# Designing a minibinder against bacterial arsenate reductase ArsC

How does a small protein hold on to a surface that is partly oily and partly charged? Hydrophobic side chains favor burial, while charged ones give up their water reluctantly unless a suitable partner takes its place. The site on bacterial arsenate reductase ArsC poses both problems, with leucines, a methionine and a tryptophan lying among arginines and acidic residues.

The target sequence is: MDKILVLCTGNSCRSQMAHGWLLHLANLMKLDIEVCSAGVETHGLNPLAVKVMTESGIDISQHTSNHIDEYFSKGITHALTVCDHAAEVCPIFPEKVDVSHHNFTDPSKQKGTEEEVMPAYRNTRNEIRDYCLKYLQKHFIKLVE

The starting binder, a 63-residue design with two helices, is: QESLAEFLRRFMRAVRERLRSSDLSPKEREQLEAILAVLREEYRAARRRERRQRRRRSSSHSQ

The two are predicted to dock like this:
Amino acid sequence: MDKILVLCTGNSCRSQMAHGWLLHLANLMKLDIEVCSAGVETHGLNPLAVKVMTESGIDISQHTSNHIDEYFSKGITHALTVCDHAAEVCPIFPEKVDVSHHNFTDPSKQKGTEEEVMPAYRNTRNEIRDYCLKYLQKHFIKLVE
Amino acid sequence: QESLAEFLRRFMRAVRERLRSSDLSPKEREQLEAILAVLREEYRAARRRERRQRRRRSSSHSQ
């Protein structure tokens, strides 16, 4: 059973969106994989990340913010770091884990009312969606070039 | 900015293009057809969701 661990610093926003997209797209592609996410810190689930994923029909509201130490020996086969800091501090896994990296813009850096910041969250959500499809095609199933 | 429905249409196009390949086994074809069927349903759901979201943003419902 292939198991993907998605990492960022706080496991609150970008890794949670990627967690949701990977699982959703894997189900659409009929892949039998597990997905989890963690951080080197735990910052709790970002409610705006939940909101923008709901706009796409994906419910991540029950996700938890987890520390990477909980997953170190849980049979991870693939690791995906989604921010540069997580890539810098990502531990060396004791087994043969396929490690990938793609930095996504941090939408939580935007200031303003919810209405003013939501476009940034939507942009990051869509960038993550596009990347997750390519990631699954590269590692698990070739559809078309 | 590509919408979810546009993304799903692009995804379906890629699957349909793979289905035109002459080197598919019968099992691979069956799998791709099953994926395409699920994608069609997701596309319709995304279209409905986007229409509801547009109506909510541009019209009044409070009367």

Nothing here is measured in a laboratory: every structure and every outcome is a computed prediction. Each trial mutates the current lead, which is initially the starting binder, and is judged against it.

## Trial 1: F7L

Binder Phe7, in the first helix, packs against target Leu25, Arg129 and Leu133. Is F7L predicted to improve on the current lead?

No, it is a large step backward. The variant has no reliable placement on the target. Leucine is still hydrophobic, but it probably covers this patch less well than a broad, flat ring.

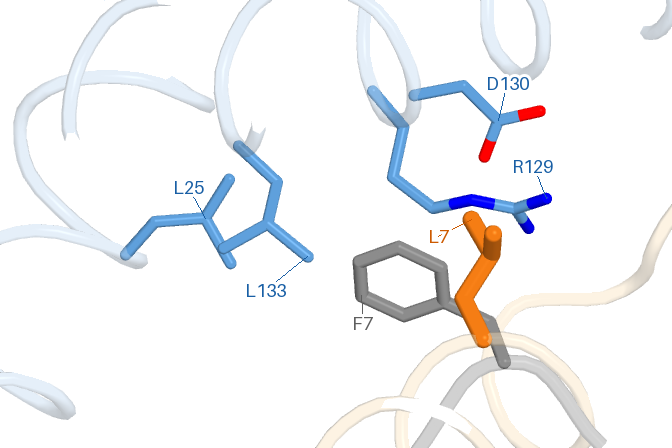
F7L, laid onto the earlier pose, with target Leu25, Arg129, Asp130 and Leu133; in close-ups the old side chain is gray, the new one orange and target residues blue. Dashes in these pictures mark polar contacts in a single prediction; the text follows the consensus of the predictions, so the two can differ.

## Trial 2: E2H+R49K

Binder Glu2, in the opening loop, forms a salt bridge with target Arg129 near the like-charged Asp130. Binder Arg49, in the second helix, rests on target Ser56 and Gly57. Might E2H+R49K be expected to bind more poorly?

Yes, much poorer binding is expected. The pose shifts, with His2 making a backbone hydrogen bond to target Arg129 and Lys49 bonding to the backbone of target Glu55. Binder Arg10 also loses its salt bridge to target Asp130. Losing both charge pairs may be costly, though neither mutation can be blamed separately.

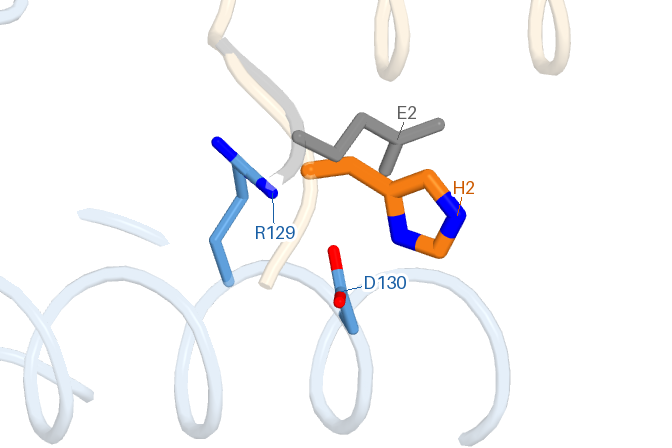
E2H with target Arg129 and Asp130.

## Trial 3: F7Q+Q53H

Binder Phe7 lies on target Leu25, Arg129 and Leu133, while binder Gln53, in the second helix, hydrogen-bonds to the backbone of target Glu55. Should F7Q+Q53H be considered a downgrade?

Yes, a severe predicted downgrade. In a different pose, Gln7 only grazes target Gln137 and His53 finds no lasting partner. A polar amide is probably a poor match for the leucines, but the lost hydrogen bond could contribute too.

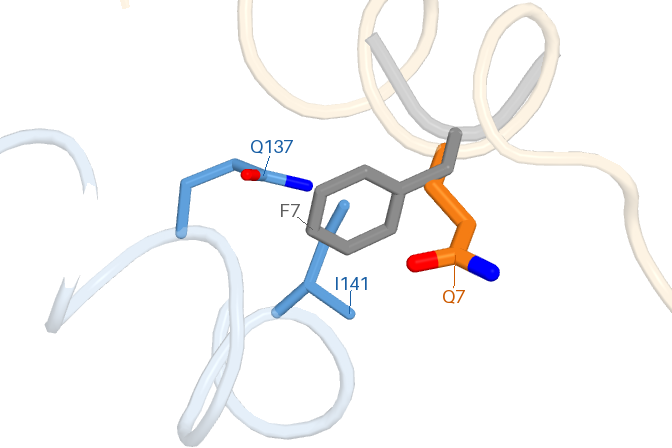
F7Q, with the old binder laid onto the new pose, beside target Gln137 and Ile141.

## Trial 4: R18M

Binder Arg18, late in the first helix, leans on target Leu143 and Val144. Does R18M come out ahead in the prediction?

No, it falls far behind, and no dependable pose emerges. Methionine might seem a natural neighbor for two hydrophobic residues, so the original contacts do not explain the loss.

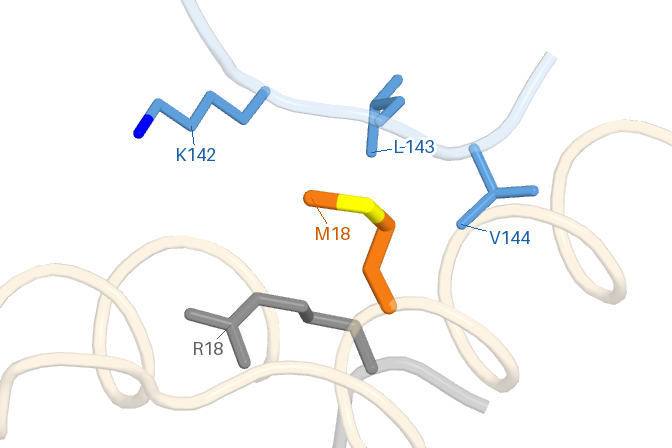
R18M with target Lys142, Leu143 and Val144.

## Trial 5: F7L+A34S

Binder Phe7 covers target Leu25, Arg129 and Leu133, and binder Ala34, in the second helix, just brushes target Lys30. Would we expect weaker binding from F7L+A34S?

Yes, far weaker binding is predicted. The binder docks differently, with Leu7 against target Lys134 and Ser34 against target Met29 and Lys30. F7L alone already causes a large drop, and the serine evidently does not rescue it.

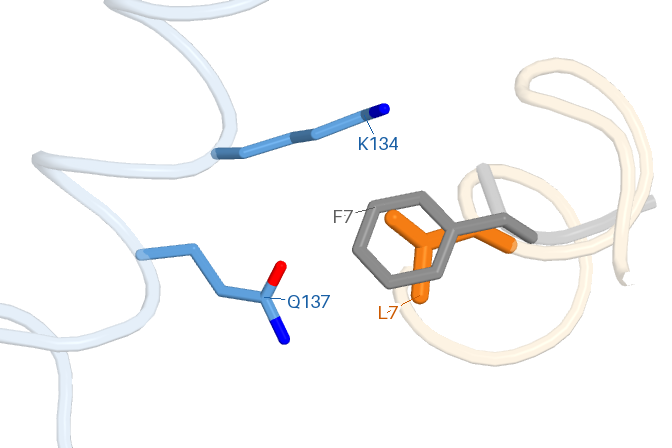
F7L, with the old binder laid onto the new pose, beside target Lys134 and Gln137.

## Trial 6: L4E+L39F

Binder Leu4, early in the first helix, packs against target Trp21 and Ser56. Binder Leu39, in the second, meets target Leu28. Is L4E+L39F a downgrade from the current lead?

Yes, the predicted downgrade is large, and the binder cannot be placed with confidence. Burying a carboxylate against tryptophan could be expensive, or the larger ring could crowd target Leu28. This pair cannot tell us which.

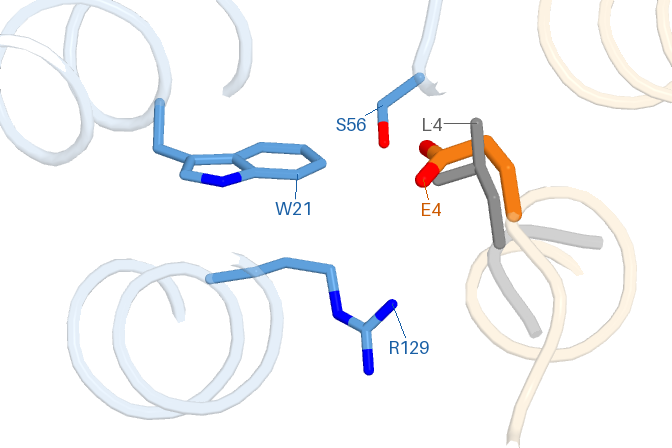
L4E with target Trp21, Ser56 and Arg129.

## Trial 7: R18D

Binder Arg18 reaches target Leu143 and Val144 with its long side chain. Is R18D predicted to be an improvement?

No, it is a major setback, again without a trustworthy pose. Aspartate is short, oppositely charged and unfavorable in helices. Since neutral methionine also fares badly, the starting binder may depend on arginine's combination of reach and charge.

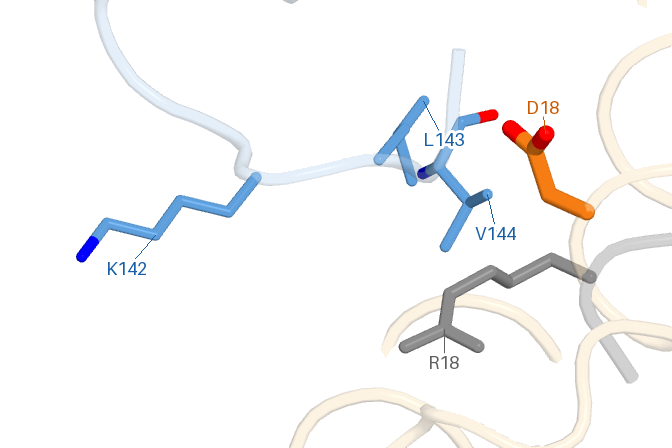
R18D with target Lys142, Leu143 and Val144.

## Trial 8: V38G

Binder Val38, in the second helix, packs against target Leu28. Might V38G be expected to bind more poorly?

No, it should bind better according to the prediction, and V38G is carried into the current lead. Gly38 scarcely touches target Leu28, while binder Glu2 gains a backbone hydrogen bond to target Arg129. Glycine usually destabilizes helices, but removing the branched valine may let the binder settle more comfortably.

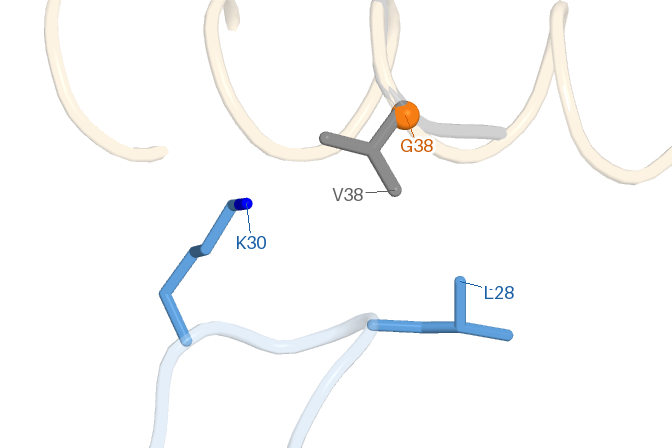
V38G with target Leu28 and Lys30.

## Trial 9: E28M+A34D

In the second helix, binder Glu28 has no persistent target contact and binder Ala34 grazes target Lys30. Should we count E28M+A34D as a downgrade?

No, the prediction is essentially a lateral move, and the current lead stays. Met28 lightly touches target Ile141, and Asp34 only skims target Lys30 without forming a salt bridge. Both seem too peripheral to make much difference.

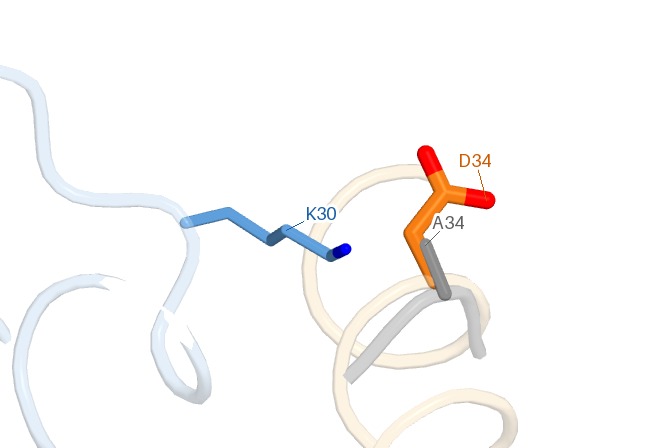
A34D with target Lys30.

## Trial 10: F11Y

Binder Phe11, in the middle of the first helix, packs against target Met29 and Leu133. Does F11Y improve the predicted interface?

No, it is a step backward. Tyr11 keeps both contacts, and binder Phe7 adds one with target Asp130, so the contacts alone do not explain the decline. The added hydroxyl may be poorly accommodated in these oily surroundings.

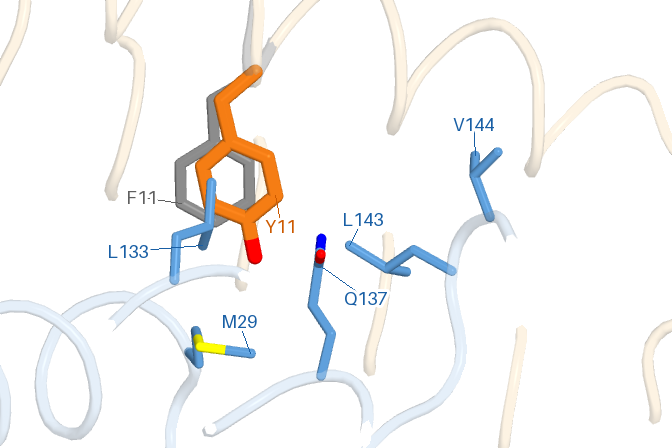
F11Y with target Met29, Leu133, Gln137, Leu143 and Val144.

## Trial 11: F7V+E28D

Binder Phe7 sits against target Leu25, Arg129 and Leu133, whereas binder Glu28 has no regular target partner. Is poorer binding expected from F7V+E28D?

Yes, predicted binding is much poorer, with no convincing pose. Valine is the likelier cause, being too short to span the patch under the ring, although the two mutations are not tested apart.

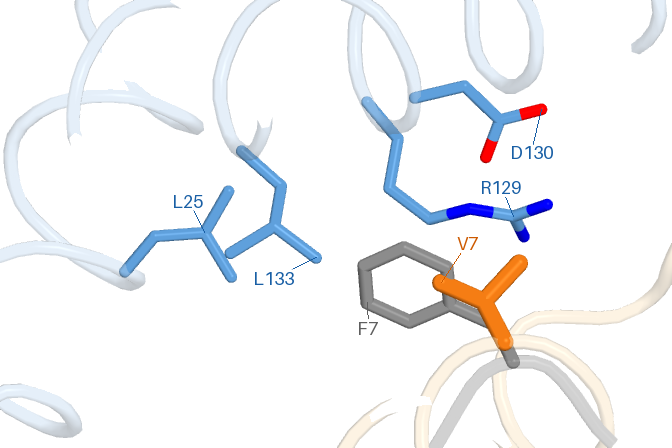
F7V, laid onto the earlier pose, with target Leu25, Arg129, Asp130 and Leu133.

## Trial 12: E42Y

Binder Glu42, in the second helix, hydrogen-bonds to target His24 and packs against target Leu28. Would E42Y be a downgrade?

Yes, a steep one in the prediction. The pose shifts, and Tyr42 packs against target Arg129 and Leu133, hydrogen-bonding to the arginine. Binder Glu2 loses its salt bridge and backbone hydrogen bond to that same arginine. The bulky ring appears to win its new contacts at the expense of a better overall arrangement.

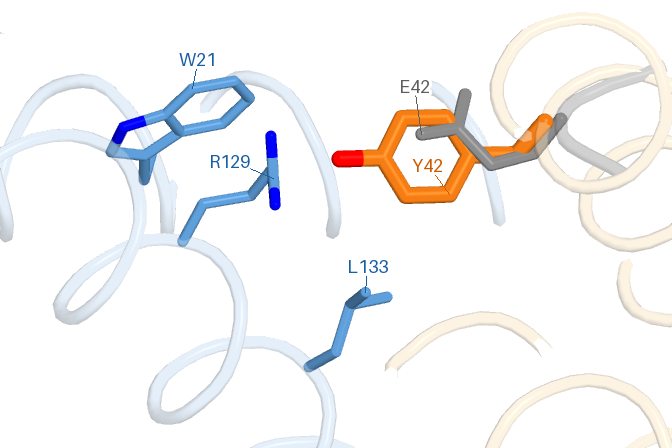
E42Y, with the old binder laid onto the new pose, beside target Trp21, Arg129 and Leu133.

## Trial 13: F7L+S22G

Binder Phe7 contacts target Leu25, Arg129 and Leu133. Binder Ser22, in the loop between the helices, makes no sustained target contact. Is F7L+S22G predicted to surpass the current lead?

No, it is far worse. Gly22 stays clear of the target, while Leu7 slides onto target Asp130, Leu133 and Lys134, and binder Glu2 loses its hold on target Arg129. This suggests that the ring helps keep the first helix in position.

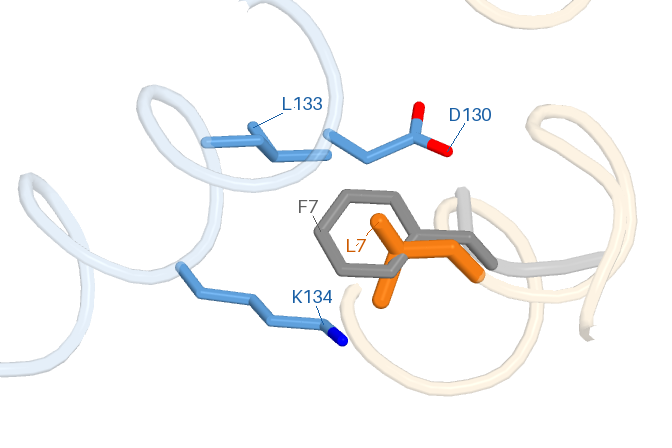
F7L, with the old binder laid onto the new pose, beside target Asp130, Leu133 and Lys134.

## Trial 14: L4F+E28R

Binder Leu4 packs against target Trp21 and Ser56, and binder Glu28 has no stable contact with the target. Might L4F+E28R be expected to bind more weakly?

No, better binding is predicted, and both mutations join V38G in the current lead. Phe4 keeps the old contacts and adds target His24 and Arg129, while Arg28 hydrogen-bonds to the backbone of target Lys142. Binder Glu2 and Arg49 gain hydrogen bonds involving target Asn126 and Ser56, respectively, and binder Ile35 reaches target Leu143. A broader ring and a long hydrogen-bond donor could each help, so the credit belongs to the pair.

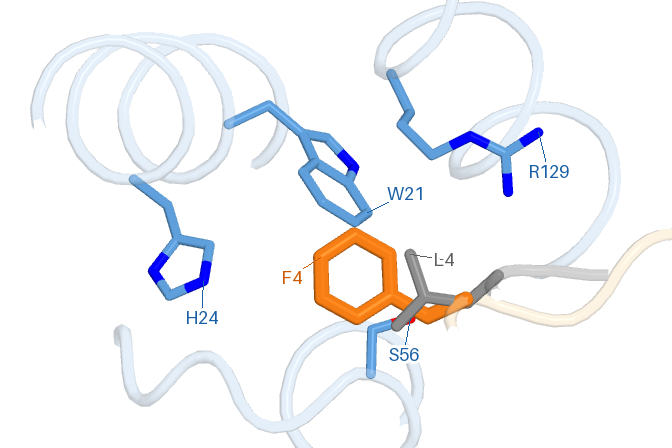
L4F with target Trp21, His24, Ser56 and Arg129.

## Trial 15: F11Y

Binder Phe11 now packs against target Met29, Leu133, Leu143 and Val144. Is F11Y a downgrade in this setting?

Yes, the predicted downgrade is large. Of those partners, Tyr11 retains only target Met29 and Leu143. Binder Glu2 loses its bond to target Asn126, and binder Phe4 leaves target Ser56. The hydroxyl may fit even less easily when hydrophobic residues enclose the ring more fully.

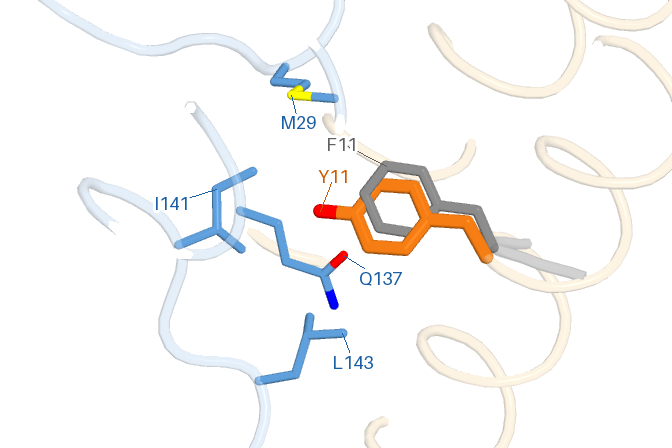
F11Y, with the old binder laid onto the new pose, beside target Met29, Gln137, Ile141 and Leu143.

## Trial 16: F7W+R18V

Binder Phe7 still rests on target Leu25, Arg129 and Leu133, while binder Arg18 now only brushes target Leu143. Is F7W+R18V a predicted improvement?

No, it is roughly equal, and neither mutation is kept. Trp7 preserves the ring's contacts and hydrogen-bonds to target Asp130, and Val18 packs against target Val144. Losses elsewhere, including binder Phe4's contact with target His24, may offset these gains. Arg18 may also matter less now that it hardly meets the target.

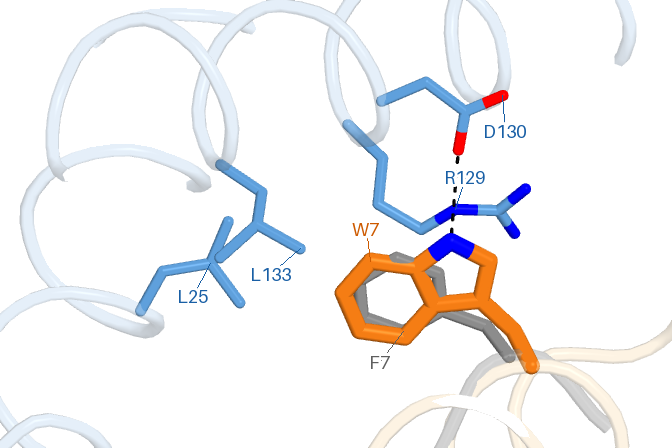
F7W with target Leu25, Arg129, Asp130 and Leu133.

## Trial 17: F7L+F11Y

Binder Phe7 packs against target Leu25, Arg129 and Leu133, and binder Phe11 against target Met29, Leu133, Leu143 and Val144. Should we expect F7L+F11Y to bind more poorly?

No, predicted binding is similar, and the current lead stands. In a shifted pose, Leu7 meets target Asp130, Leu133 and Lys134, while Tyr11 meets target Leu133, Gln137 and Leu143. Binder Glu2 loses its salt bridge, but binder Phe4 and Leu8 gain packing on target Leu133. Each mutation is harmful alone where tested, so the shift may give tyrosine's hydroxyl a more polar neighbor while other side chains make up for the smaller leucine.

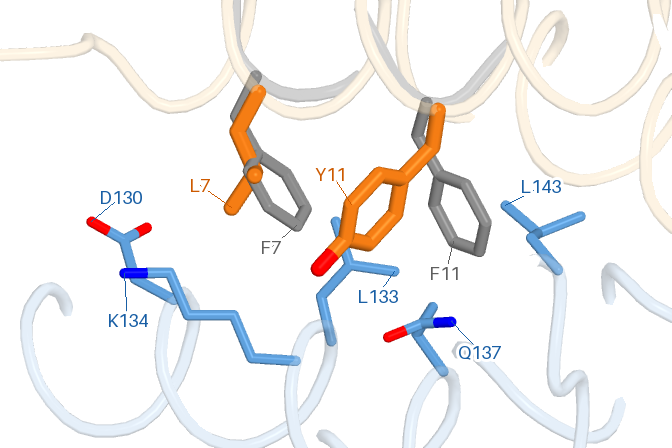
F7L+F11Y, with the old binder laid onto the new pose, beside target Asp130, Leu133, Lys134, Gln137 and Leu143.

## What this target wants from a binder

The best design carries L4F+E28R+V38G. Its modelled interface is confident, and it is predicted to be far better than the starting binder.

Its sequence is: QESFAEFLRRFMRAVRERLRSSDLSPKRREQLEAILAGLREEYRAARRRERRQRRRRSSSHSQ

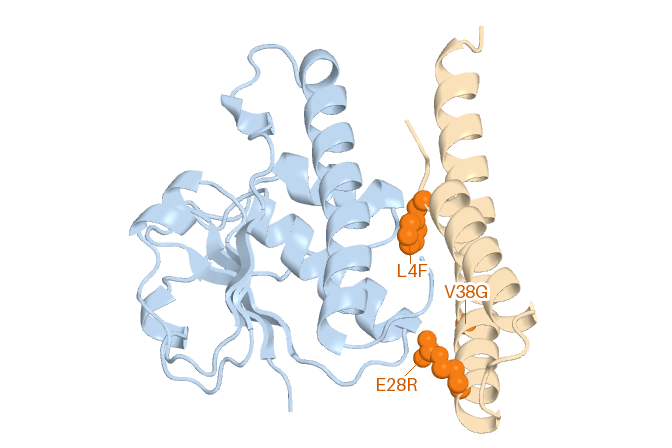
The whole final complex, with the target pale blue, the binder pale orange and side chains that differ from the start as orange spheres.

The predictions favor an aromatic stripe along the first helix. Binder Phe4 lies by target Trp21 and His24, Phe7 covers target Leu25, Arg129 and Leu133, and Phe11 fills the hydrophobic patch around target Met29 and Leu143. Tryptophan at binder position 7 is tolerated alongside R18V. Smaller side chains there and tyrosine at position 11 are disfavored, apart from the Leu7 and Tyr11 pairing, which breaks even in a shifted pose.

Around this stripe, the predictions favor keeping complementary polar partners: binder Glu2 with target Arg129, binder Arg10 with target Asp130, and binder Glu42 with target His24. On the second helix, they prefer glycine to valine at position 38 and support Arg28, in company with Phe4, reaching the target backbone.

They argue against tyrosine at binder position 42, against the L4E+L39F pair and, at least in the starting binder, against methionine or aspartate at position 18. New contacts are most promising when the existing packing and salt bridges survive alongside them.